Engineer: The target is the TubC N-terminal docking domain-containing protein from Diaphorobacter, and the binder is a nanobody. Both chains are numbered sequentially as shown.
Target sequence: MTAAAILETLRDAGLQLNLTSEHTIKVKPATLLNDELRTLIRSHKDELAKLLEAEIDAHERGLDVWKEQTRWRERSTSYYMHHIGCADCIAAGRGAGYGERCAAGAGLWTVYQQASAKGAGC
Starting nanobody: EVQLVESGGGTVQPGGSLRLSCEVSGTGSYILSMGWDRQAPGKQRELVATIYSDGTINYADSVKGRFAISRDKDKNTVYLEMNNLKPEDTAVYYCDVELLDSGGELLLYSWGQGTQVTVSS

This is the structural model for those sequences.
């Protein structure tokens, strides 16, 4: 029986398992445990801990991706909201010979370009 | 916070004996069981011996008659006396505990960092 199948069996029984430290698994509620389930957890605790750790890492990776996408969205919004309301920046966006962005717009443009280069879109 | 400290490991010749100790500290919880498991390089972790709060004891078949588990109730310490040691007993030995919190709602499964036992001539 794989560690994944064991974890699914435990969760289907209504149990929550959490890795609270490198060497400790917390299980609740204790009222749903019987001798068979307790033995199953004890016999596979190392494998269950590794699986629970992998789930935490995967969740944190997903949060990191979401945070980067949100930051890029915020920088894009800041740039565009300034741009559409600033005549100097609108003109500068038309090309050479149309003048320069205002100081605030130039700063926002630089930050937007840096974020776009790192995040390469969504 | 629960801490488990194993000691008593070392290197012995085949047929030799060792006594492992594990002291459990930092509990505010009720101990349901204490025990030992082991892991040899490249192998799966194996339960070796367990002593329950009611005094019931279980051994793996591979160690029956050679190993003896015992507990000092006053000190929350578990011992494993290992006799007639064989090369196949070479492994890292981990102390483990099963704890019930004071409210009876949570079970904790916790284990130590391990102590090395090496049986070689």
């Amino acid at each position: 029986m794989t560690a994944a199948a064991i974890l699914e069996t435990l969760r289907d029984a209504g149990l929550q398992l959490n890795l609270t430290s490198e060497h400790t698994i917390k299980v609740k509620p204790a009222t749903l445990l019987n001798d068979e389930l307790r033995t199953l957890i004890r016999s596979h605790k190392d494998e269950l801990a590794k699986l629970l750790e992998a789930e935490i890492d995967a969740h944190e990776r997903g949060l990191d991706v979401w945070k980067e996408q949100t930051r890029w969205r915020e920088r894009s919004t800041s740039y565009y909201m300034h741009h559409i309301g600033c005549a100097d920046c609108i003109a500068a966006g038309r090309g050479a010979g149309y003048g320069e962005r205002c100081a605030a717009g130039a700063g926002l443009w630089t930050v937007y370009q840096q974020a776009s280069a790192k995040g390469a879109g969504c | 916070e629960v801490q488990l400290v194993e000691s008593g490991g070392g290197t012995v010749q085949p047929g030799g004996s060792l006594r492992l100790s594990c002291e459990v500290s930092g509990t505010g919880s009720y101990i349901l069981s204490m025990g030992w498991d082991r892991q040899a390089p490249g192998k799966q972790r194996e339960l070796v011996a367990t002593i329950y709060s009611d005094g019931t004891i279980n051994y793996a078949d591979s160690v029956k008659g050679r190993f003896a588990i015992s507990r000092d109730k006053d000190k929350n310490t578990v011992y494993l006396e290992m006799n007639n040691l064989k090369p196949e007993d070479t492994a890292v030995y981990y102390c483990d505990v099963e704890l019930l919190d004071s409210g009876g709602e949570l079970l904790l499964y916790s284990w130590g960092q391990g102590t090395q036992v090496t049986v070689s001539s």
The structures come from a model and the binding effects from scoring those modelled interfaces, so nothing here is measured. Trial 1 is L100M, in CDR3. What does it do?

Analyst: L100M is predicted to boost binding, so M100 enters the working design. The contacts explain little of this. L100 only grazes the target's A30, and so does M100. The one recorded change is next door, where the binder's L107 now also touches the target's R38. Both side chains are hydrophobic and similar in size, so the cause stays open.

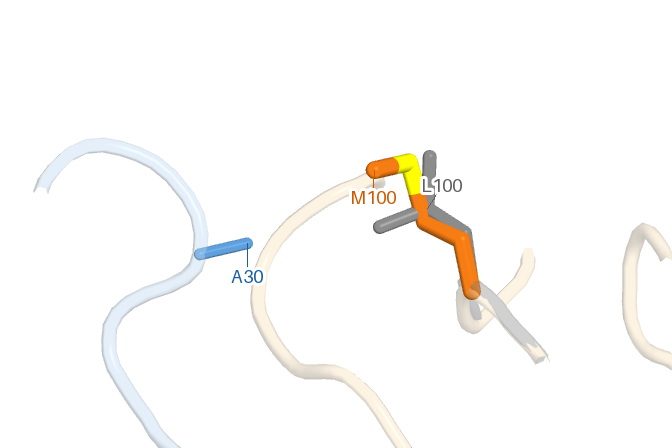
L100M in close-up, with the target's A30. In every panel, a dashed line is a polar contact in that particular model; the text counts only contacts that most of the models share.

Engineer: Trial 2 joins two CDR3 mutations, E105D/L108T. How does the pair fare?

Analyst: It ranks better than the working design, and both mutations are carried forward. E105 shares a backbone-to-backbone hydrogen bond with the target's A30. D105 keeps that bond and also rests against P29. L108 lies against T24 and K26, while T108 keeps only the K26 contact. Around them, M100 now settles against A30 and the framework residue L47 touches R42. One possible reason is that threonine, being more polar than leucine, is better suited to a place beside a charged lysine. The two mutations came together, though, so the predicted gain can't be assigned to either.

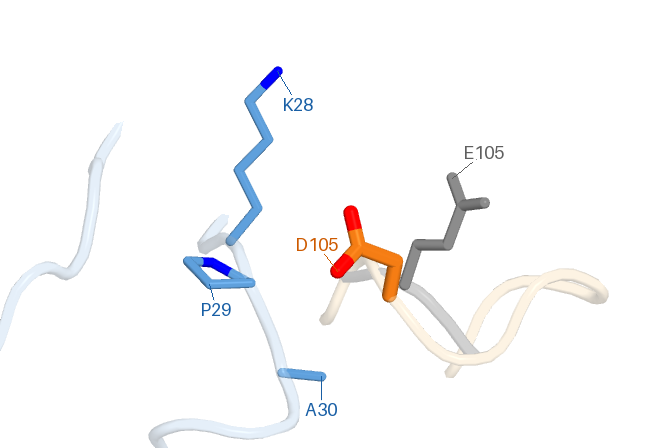
E105D in close-up, with the target's K28, P29 and A30.

Engineer: Trial 3 is L107R, in the middle of that CDR3 stretch. What happens when a positive charge goes in there?

Analyst: Predicted affinity is about the same, and the working design keeps L107. That leucine makes a backbone-to-backbone hydrogen bond with the target's V27 and nestles against A30 and L33. R107 preserves all of this, but its charge comes close to R38, which is also positive. Elsewhere, the binder's T50 and D96 pick up R42 as Y52 and E98 let go of it, and M100 loses A30. Presumably the preserved contacts offset the unfavorable pairing of like charges.

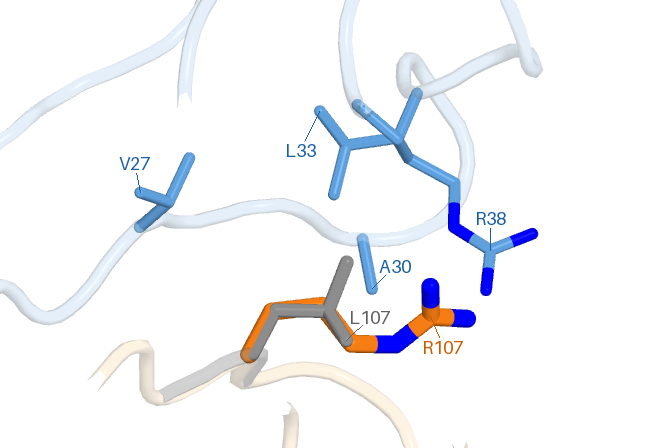
L107R in close-up, with the target's V27, A30, L33 and R38.

Engineer: Trial 4 combines L32V in CDR1 with Y52E in CDR2. Does the pair change anything?

Analyst: Hardly: the predicted effect is close to nil, and neither mutation is kept. Residue 32 only brushes the target's R38, as leucine or as valine. At position 52, the tyrosine's hydrogen bond to R42 gives way to a salt bridge between E52 and R38. A negative side chain suits this arginine-rich patch, but the binder's E98 already pairs with both R38 and R42, so a second acid may add little.

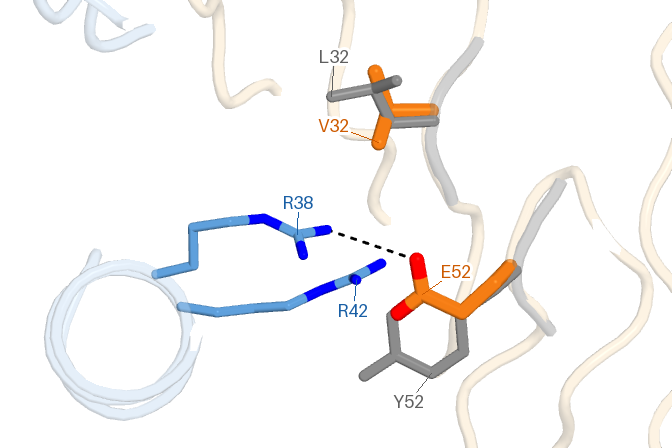
L32V and Y52E in close-up, with the target's R38 and R42.

Engineer: Trial 5 is Y52F, which removes only the tyrosine's hydroxyl. How does it rank?

Analyst: Level with the working design, which keeps Y52. The hydrogen bond to the target's R42 disappears, but F52 lies against the same arginine. The binder's Y109 also touches R42 now, while E98 gives up its salt bridge there and holds only R38. The likely reading is that contact between the ring and R42 makes up for the lost hydrogen bond.

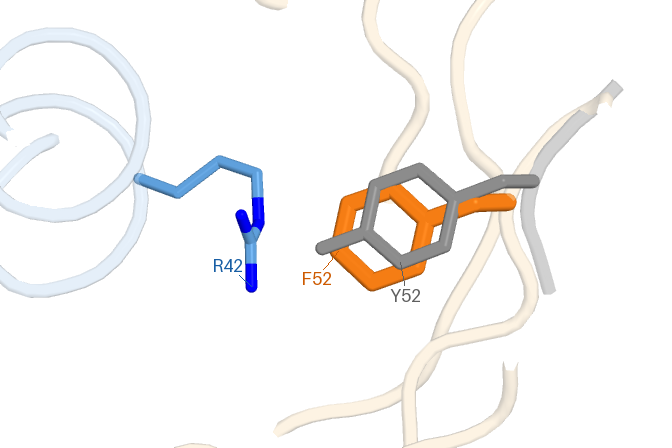
Y52F in close-up, with the target's R42.

Engineer: Trial 6 is M100L, which puts the original CDR3 residue back into the current background. What is the result?

Analyst: No real change in predicted affinity, and M100 stays. In this background M100 rests against the target's A30, whereas L100 only skims it. So the predicted gain from L100M in trial 1 has no matching loss when it is undone here. The benefit of methionine may depend on the neighboring residues, or it may simply be small.

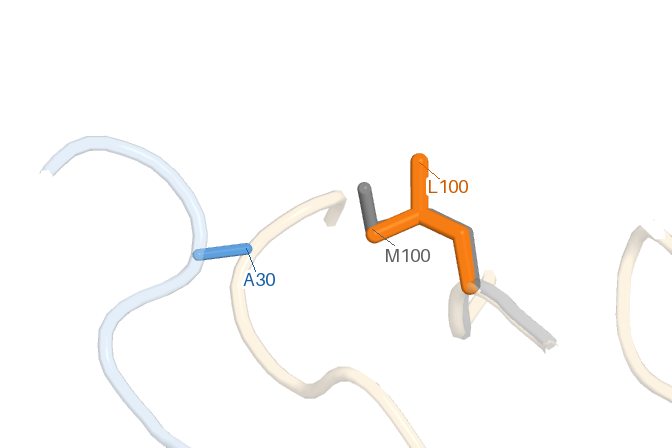
M100L in close-up, with the target's A30.

Engineer: Trial 7 is S110R, near the end of CDR3. Can this position take a long, charged side chain?

Analyst: It seems so, since the variant ranks about even with the working design, though S110 is retained. The serine side chain hydrogen-bonds to the backbone of the target's H23 and to T24, and lies against T24. R110 keeps only the hydrogen bond to T24. That surviving bond may be enough to hold this end of the loop in place.

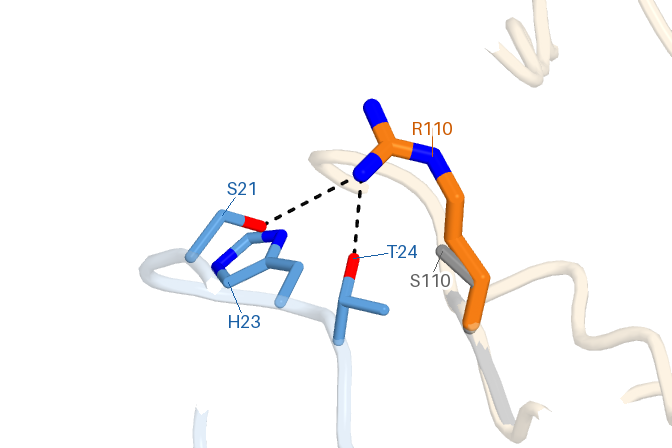
S110R in close-up, with the target's S21, H23 and T24.

Engineer: Trial 8 is L106R, again in CDR3. What does the model show?

Analyst: A large predicted loss, so L106 stays. The leucine lies along the target's K26 and K28. R106 has no lasting contact with the target, and the whole nanobody is modelled in a different position. A plausible cause is charge: arginine would bring a third positive group up to two lysines, whereas leucine can rest against their carbon chains without repulsion.

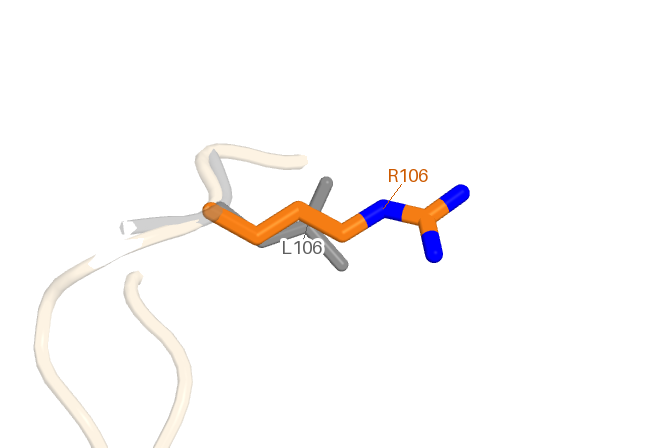
L106R in close-up, with the old binder laid onto the new pose and no target residue close enough to be drawn.

Engineer: Trial 9 returns to position 110 with S110D. How does aspartate do there?

Analyst: It is predicted to diminish binding severely, and the working design keeps S110. D110 still touches the target's T24 but loses the hydrogen bonds to T24 and to the backbone of H23. The binder's T108 also comes away from K26, and contacts to R42 pass from Y52 and E98 to T50 and D96. The lost hydrogen bonds are the likeliest explanation, because R110, which kept the one to T24, held its rank.

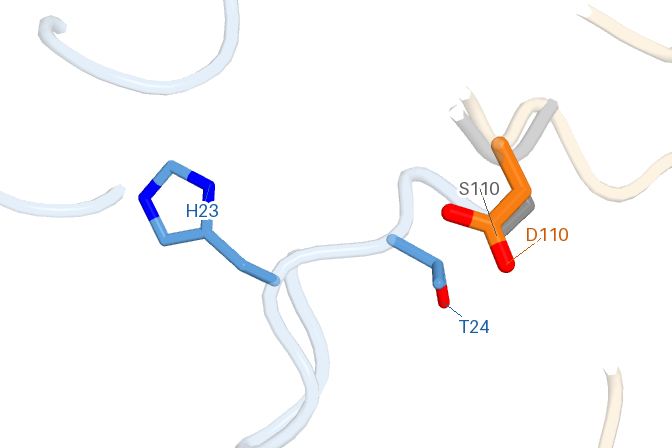
S110D in close-up, with the target's H23 and T24.

Engineer: Trial 10 moves to the acid in CDR3, with E98Y. What does an aromatic side chain do in its place?

Analyst: Predicted affinity falls sharply, and E98 remains. E98 forms salt bridges with the target's R38 and R42. The variant is modelled in another position altogether, where Y98 hydrogen-bonds to D57 and lies against A58 and R61. Tyrosine has no negative charge to offer the two arginines, which probably weakens the hold on the original site.

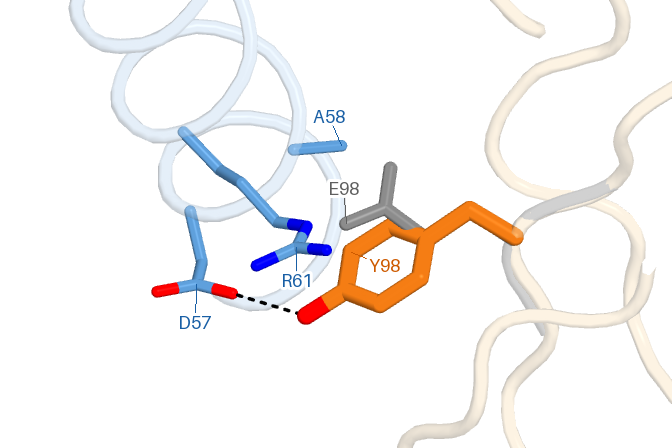
E98Y in close-up, with the old binder laid onto the new pose and the target's D57, A58 and R61.

Engineer: Trial 11 is E98H at the same position. Does histidine do any better?

Analyst: No, this is another large predicted loss, and E98 stays. The model doesn't settle on a reliable placement for the variant, so no new contacts can be read. What is given up is the pair of salt bridges to the target's R38 and R42. Histidine can't supply the negative charge they need, and if protonated it would even repel the arginines.

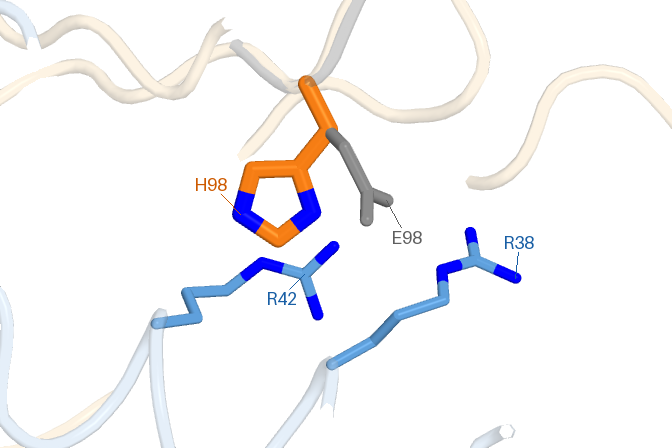
E98H in close-up, with the variant laid onto the earlier design's pose and the target's R38 and R42.

Engineer: Trial 12 pairs Y52W in CDR2 with Y109N in CDR3. Where does that lead?

Analyst: To a far worse predicted rank, so both tyrosines stay. The nanobody is modelled in a different place, with W52 against the target's H59, G62 and W66, and N109 without a stable contact. Before, Y52 hydrogen-bonded to R42, while Y109 shared a backbone-to-backbone hydrogen bond with I25 and covered V27 and I41. Small, polar asparagine is a poor substitute over those hydrophobic residues, but the trial can't show which mutation does the damage.

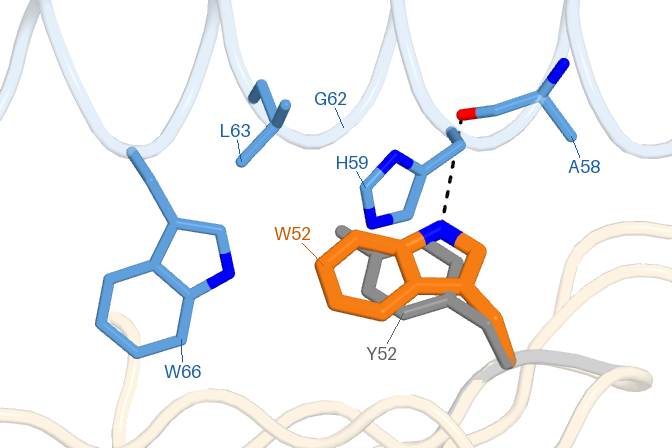
Y52W in close-up, with the old binder laid onto the new pose and the target's A58, H59, G62, L63 and W66.

Engineer: Trial 13 is S33T, in CDR1. What does the extra methyl group do?

Analyst: It brings a predicted gain, and T33 joins the working design. S33 hydrogen-bonds to the target's R42, while T33 lies against that arginine instead. Around it, T50 and D96 take up R42 as Y52 and E98 release it, leaving E98 paired with R38. That same exchange appeared with L107R, which changed little, and with S110D, which lost badly, so it can't account for the gain alone. The added methyl's contact with R42 may contribute.

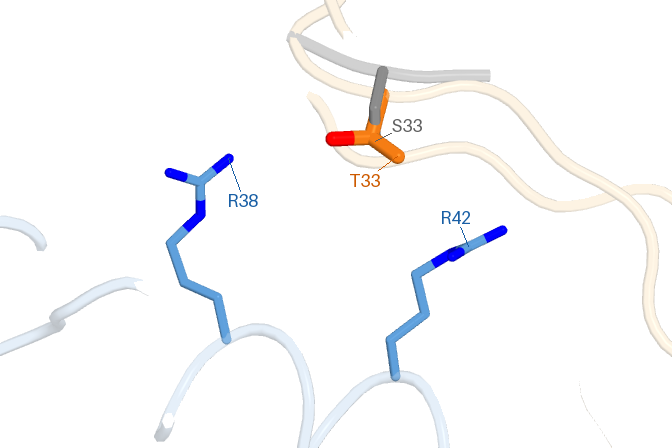
S33T in close-up, with the target's R38 and R42.

Engineer: Trial 14 is E98D, which keeps the charge on a shorter side chain. Is the charge enough?

Analyst: Apparently not: predicted affinity drops steeply, and E98 is retained. E98 pairs with the target's R38, whereas D98 pairs with R42 instead. T50 loses its contacts with R42 and L107 comes off A30, and new bonds from R45 to D46 and from W111 to H23 don't compensate. The shorter acid probably can't serve R38 as glutamate does.

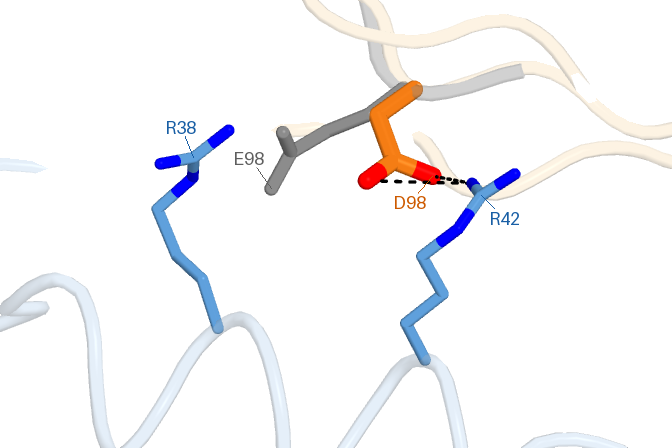
E98D in close-up, with the target's R38 and R42.

Engineer: Trial 15 joins L32V in CDR1 with L106W in CDR3. How does this pair rank?

Analyst: Worse than the working design, so neither is adopted. W106 reaches more of the target than L106 did, touching N18, K26, V27 and K28. D105 also gains a salt bridge with K28. In exchange, M100 leaves A30, D105 leaves P29, and T108 loses its hydrogen bond to K26. The bulk of tryptophan may be disturbing its neighbors. L32V was harmless alongside Y52E, which points toward L106W without proving it.

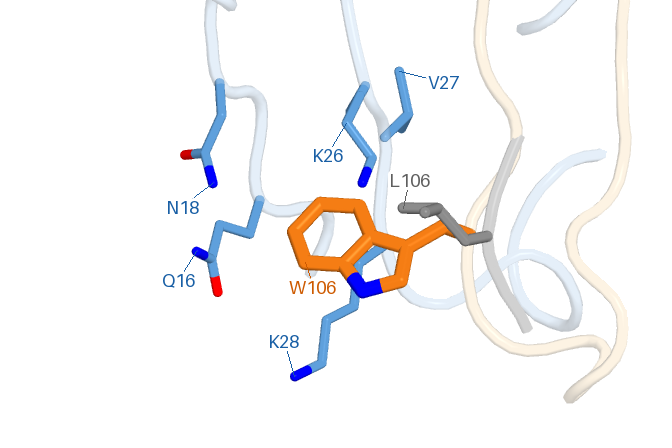
L106W in close-up, with the target's Q16, N18, K26, V27 and K28.

Engineer: Trial 16 is Y109L, in CDR3. Does the position need its aromatic ring?

Analyst: Not according to the prediction, which puts the variant on a par with the working design. Y109 stays all the same. L109 keeps the backbone-to-backbone hydrogen bond with the target's I25 and the contacts with I41 and R42. It gives up V27 and gains K45, while the binder's L107 takes over V27 but leaves A30. A hydrophobic side chain seems to be what matters here, aromatic or not.

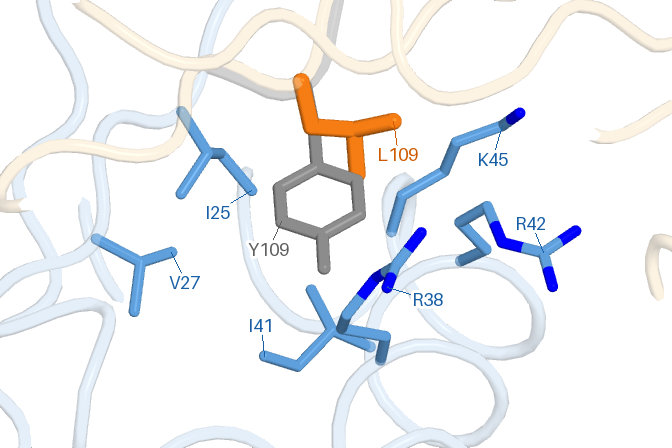
Y109L in close-up, with the target's I25, V27, R38, I41, R42 and K45.

Engineer: Trial 17 is E98N, close to glutamate in polarity but uncharged. What comes of it?

Analyst: A steep predicted loss, and E98 stays. As with histidine, the model gives no dependable placement, so there are no new contacts to interpret. The salt bridge to the target's R38 can't form, because asparagine is neutral. That missing charge is the probable reason.

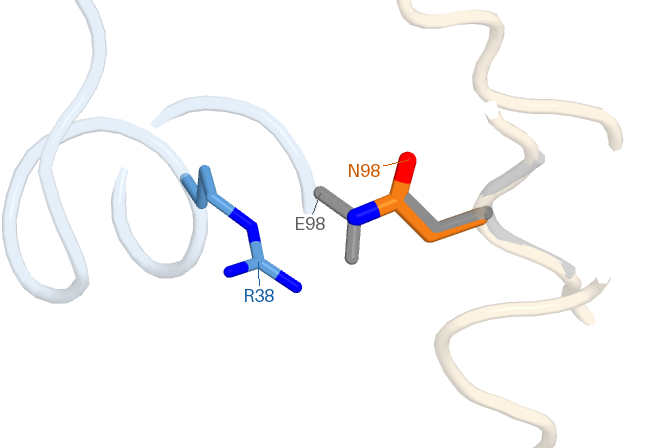
E98N in close-up, with the variant laid onto the earlier design's pose and the target's R38.

Engineer: Trial 18 is D96L, at the other acid in CDR3. What does leucine do there?

Analyst: It is predicted to diminish binding, and D96 is kept. D96 forms salt bridges with the target's R42 and K45, while L96 merely lies against R42. The framework residue D37 switches its salt bridge from K45 to R42, and R45 shifts from D46 to S43 and K45. Leucine can't neutralize two positive residues, which likely accounts for the loss.

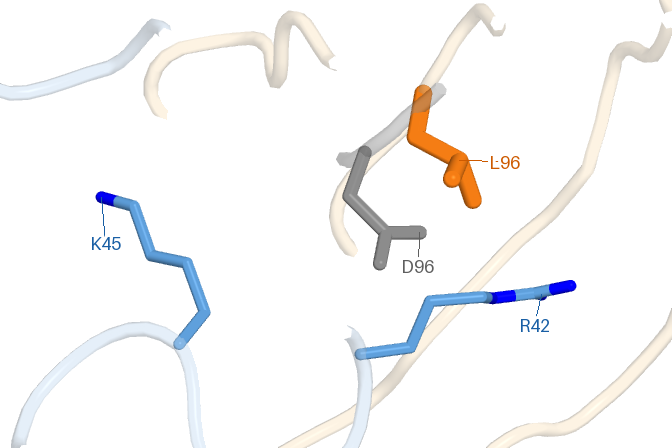
D96L in close-up, with the target's R42 and K45.

Engineer: Which design is best overall, and how does it compare with the start?

Analyst: The working design from trial 13 is the best. It carries S33T, L100M, E105D and L108T, and its predicted affinity is far above that of the starting nanobody.
Final design: EVQLVESGGGTVQPGGSLRLSCEVSGTGSYILTMGWDRQAPGKQRELVATIYSDGTINYADSVKGRFAISRDKDKNTVYLEMNNLKPEDTAVYYCDVELMDSGGDLLTYSWGQGTQVTVSS

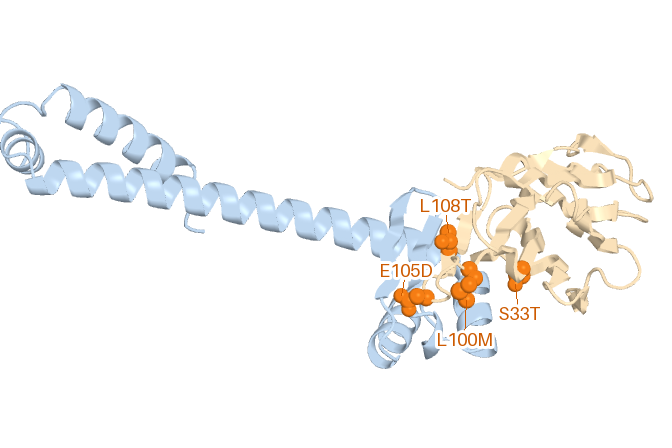
The whole final complex, with the target in pale blue, the binder in pale orange and the side chains that differ from the start as orange spheres.

Engineer: What does this target want from a binder?

Analyst: The predictions favor a CDR3 that runs along the target's I25 to A30 stretch, with acids facing its positive helix. Residues 105, 107 and 109 make backbone hydrogen bonds to A30, V27 and I25.

The clearest demand is glutamate at 98, facing R38: aspartate, asparagine, histidine and tyrosine all lose heavily. Position 96 favors an acid for R42 and K45, as leucine there costs predicted affinity.

Position 106 favors leucine against K26 and K28. Arginine is to be avoided, and tryptophan is doubtful, having been tried only with L32V. Position 109 accepts tyrosine or leucine; asparagine is suspect, but it came with Y52W. At 110, serine or arginine can keep a hydrogen bond to T24, while aspartate does not.

Other places are more forgiving. Position 107 takes leucine or arginine, and 52 takes tyrosine or phenylalanine, with glutamate also tolerated alongside L32V. Threonine at 33 is favored over serine. Methionine at 100 helped once, yet reverting it cost nothing later. D105 and T108 are favored only as a pair. The framework contacts, such as W111 with H23 and D37 with K45, were never varied, so their importance remains untested.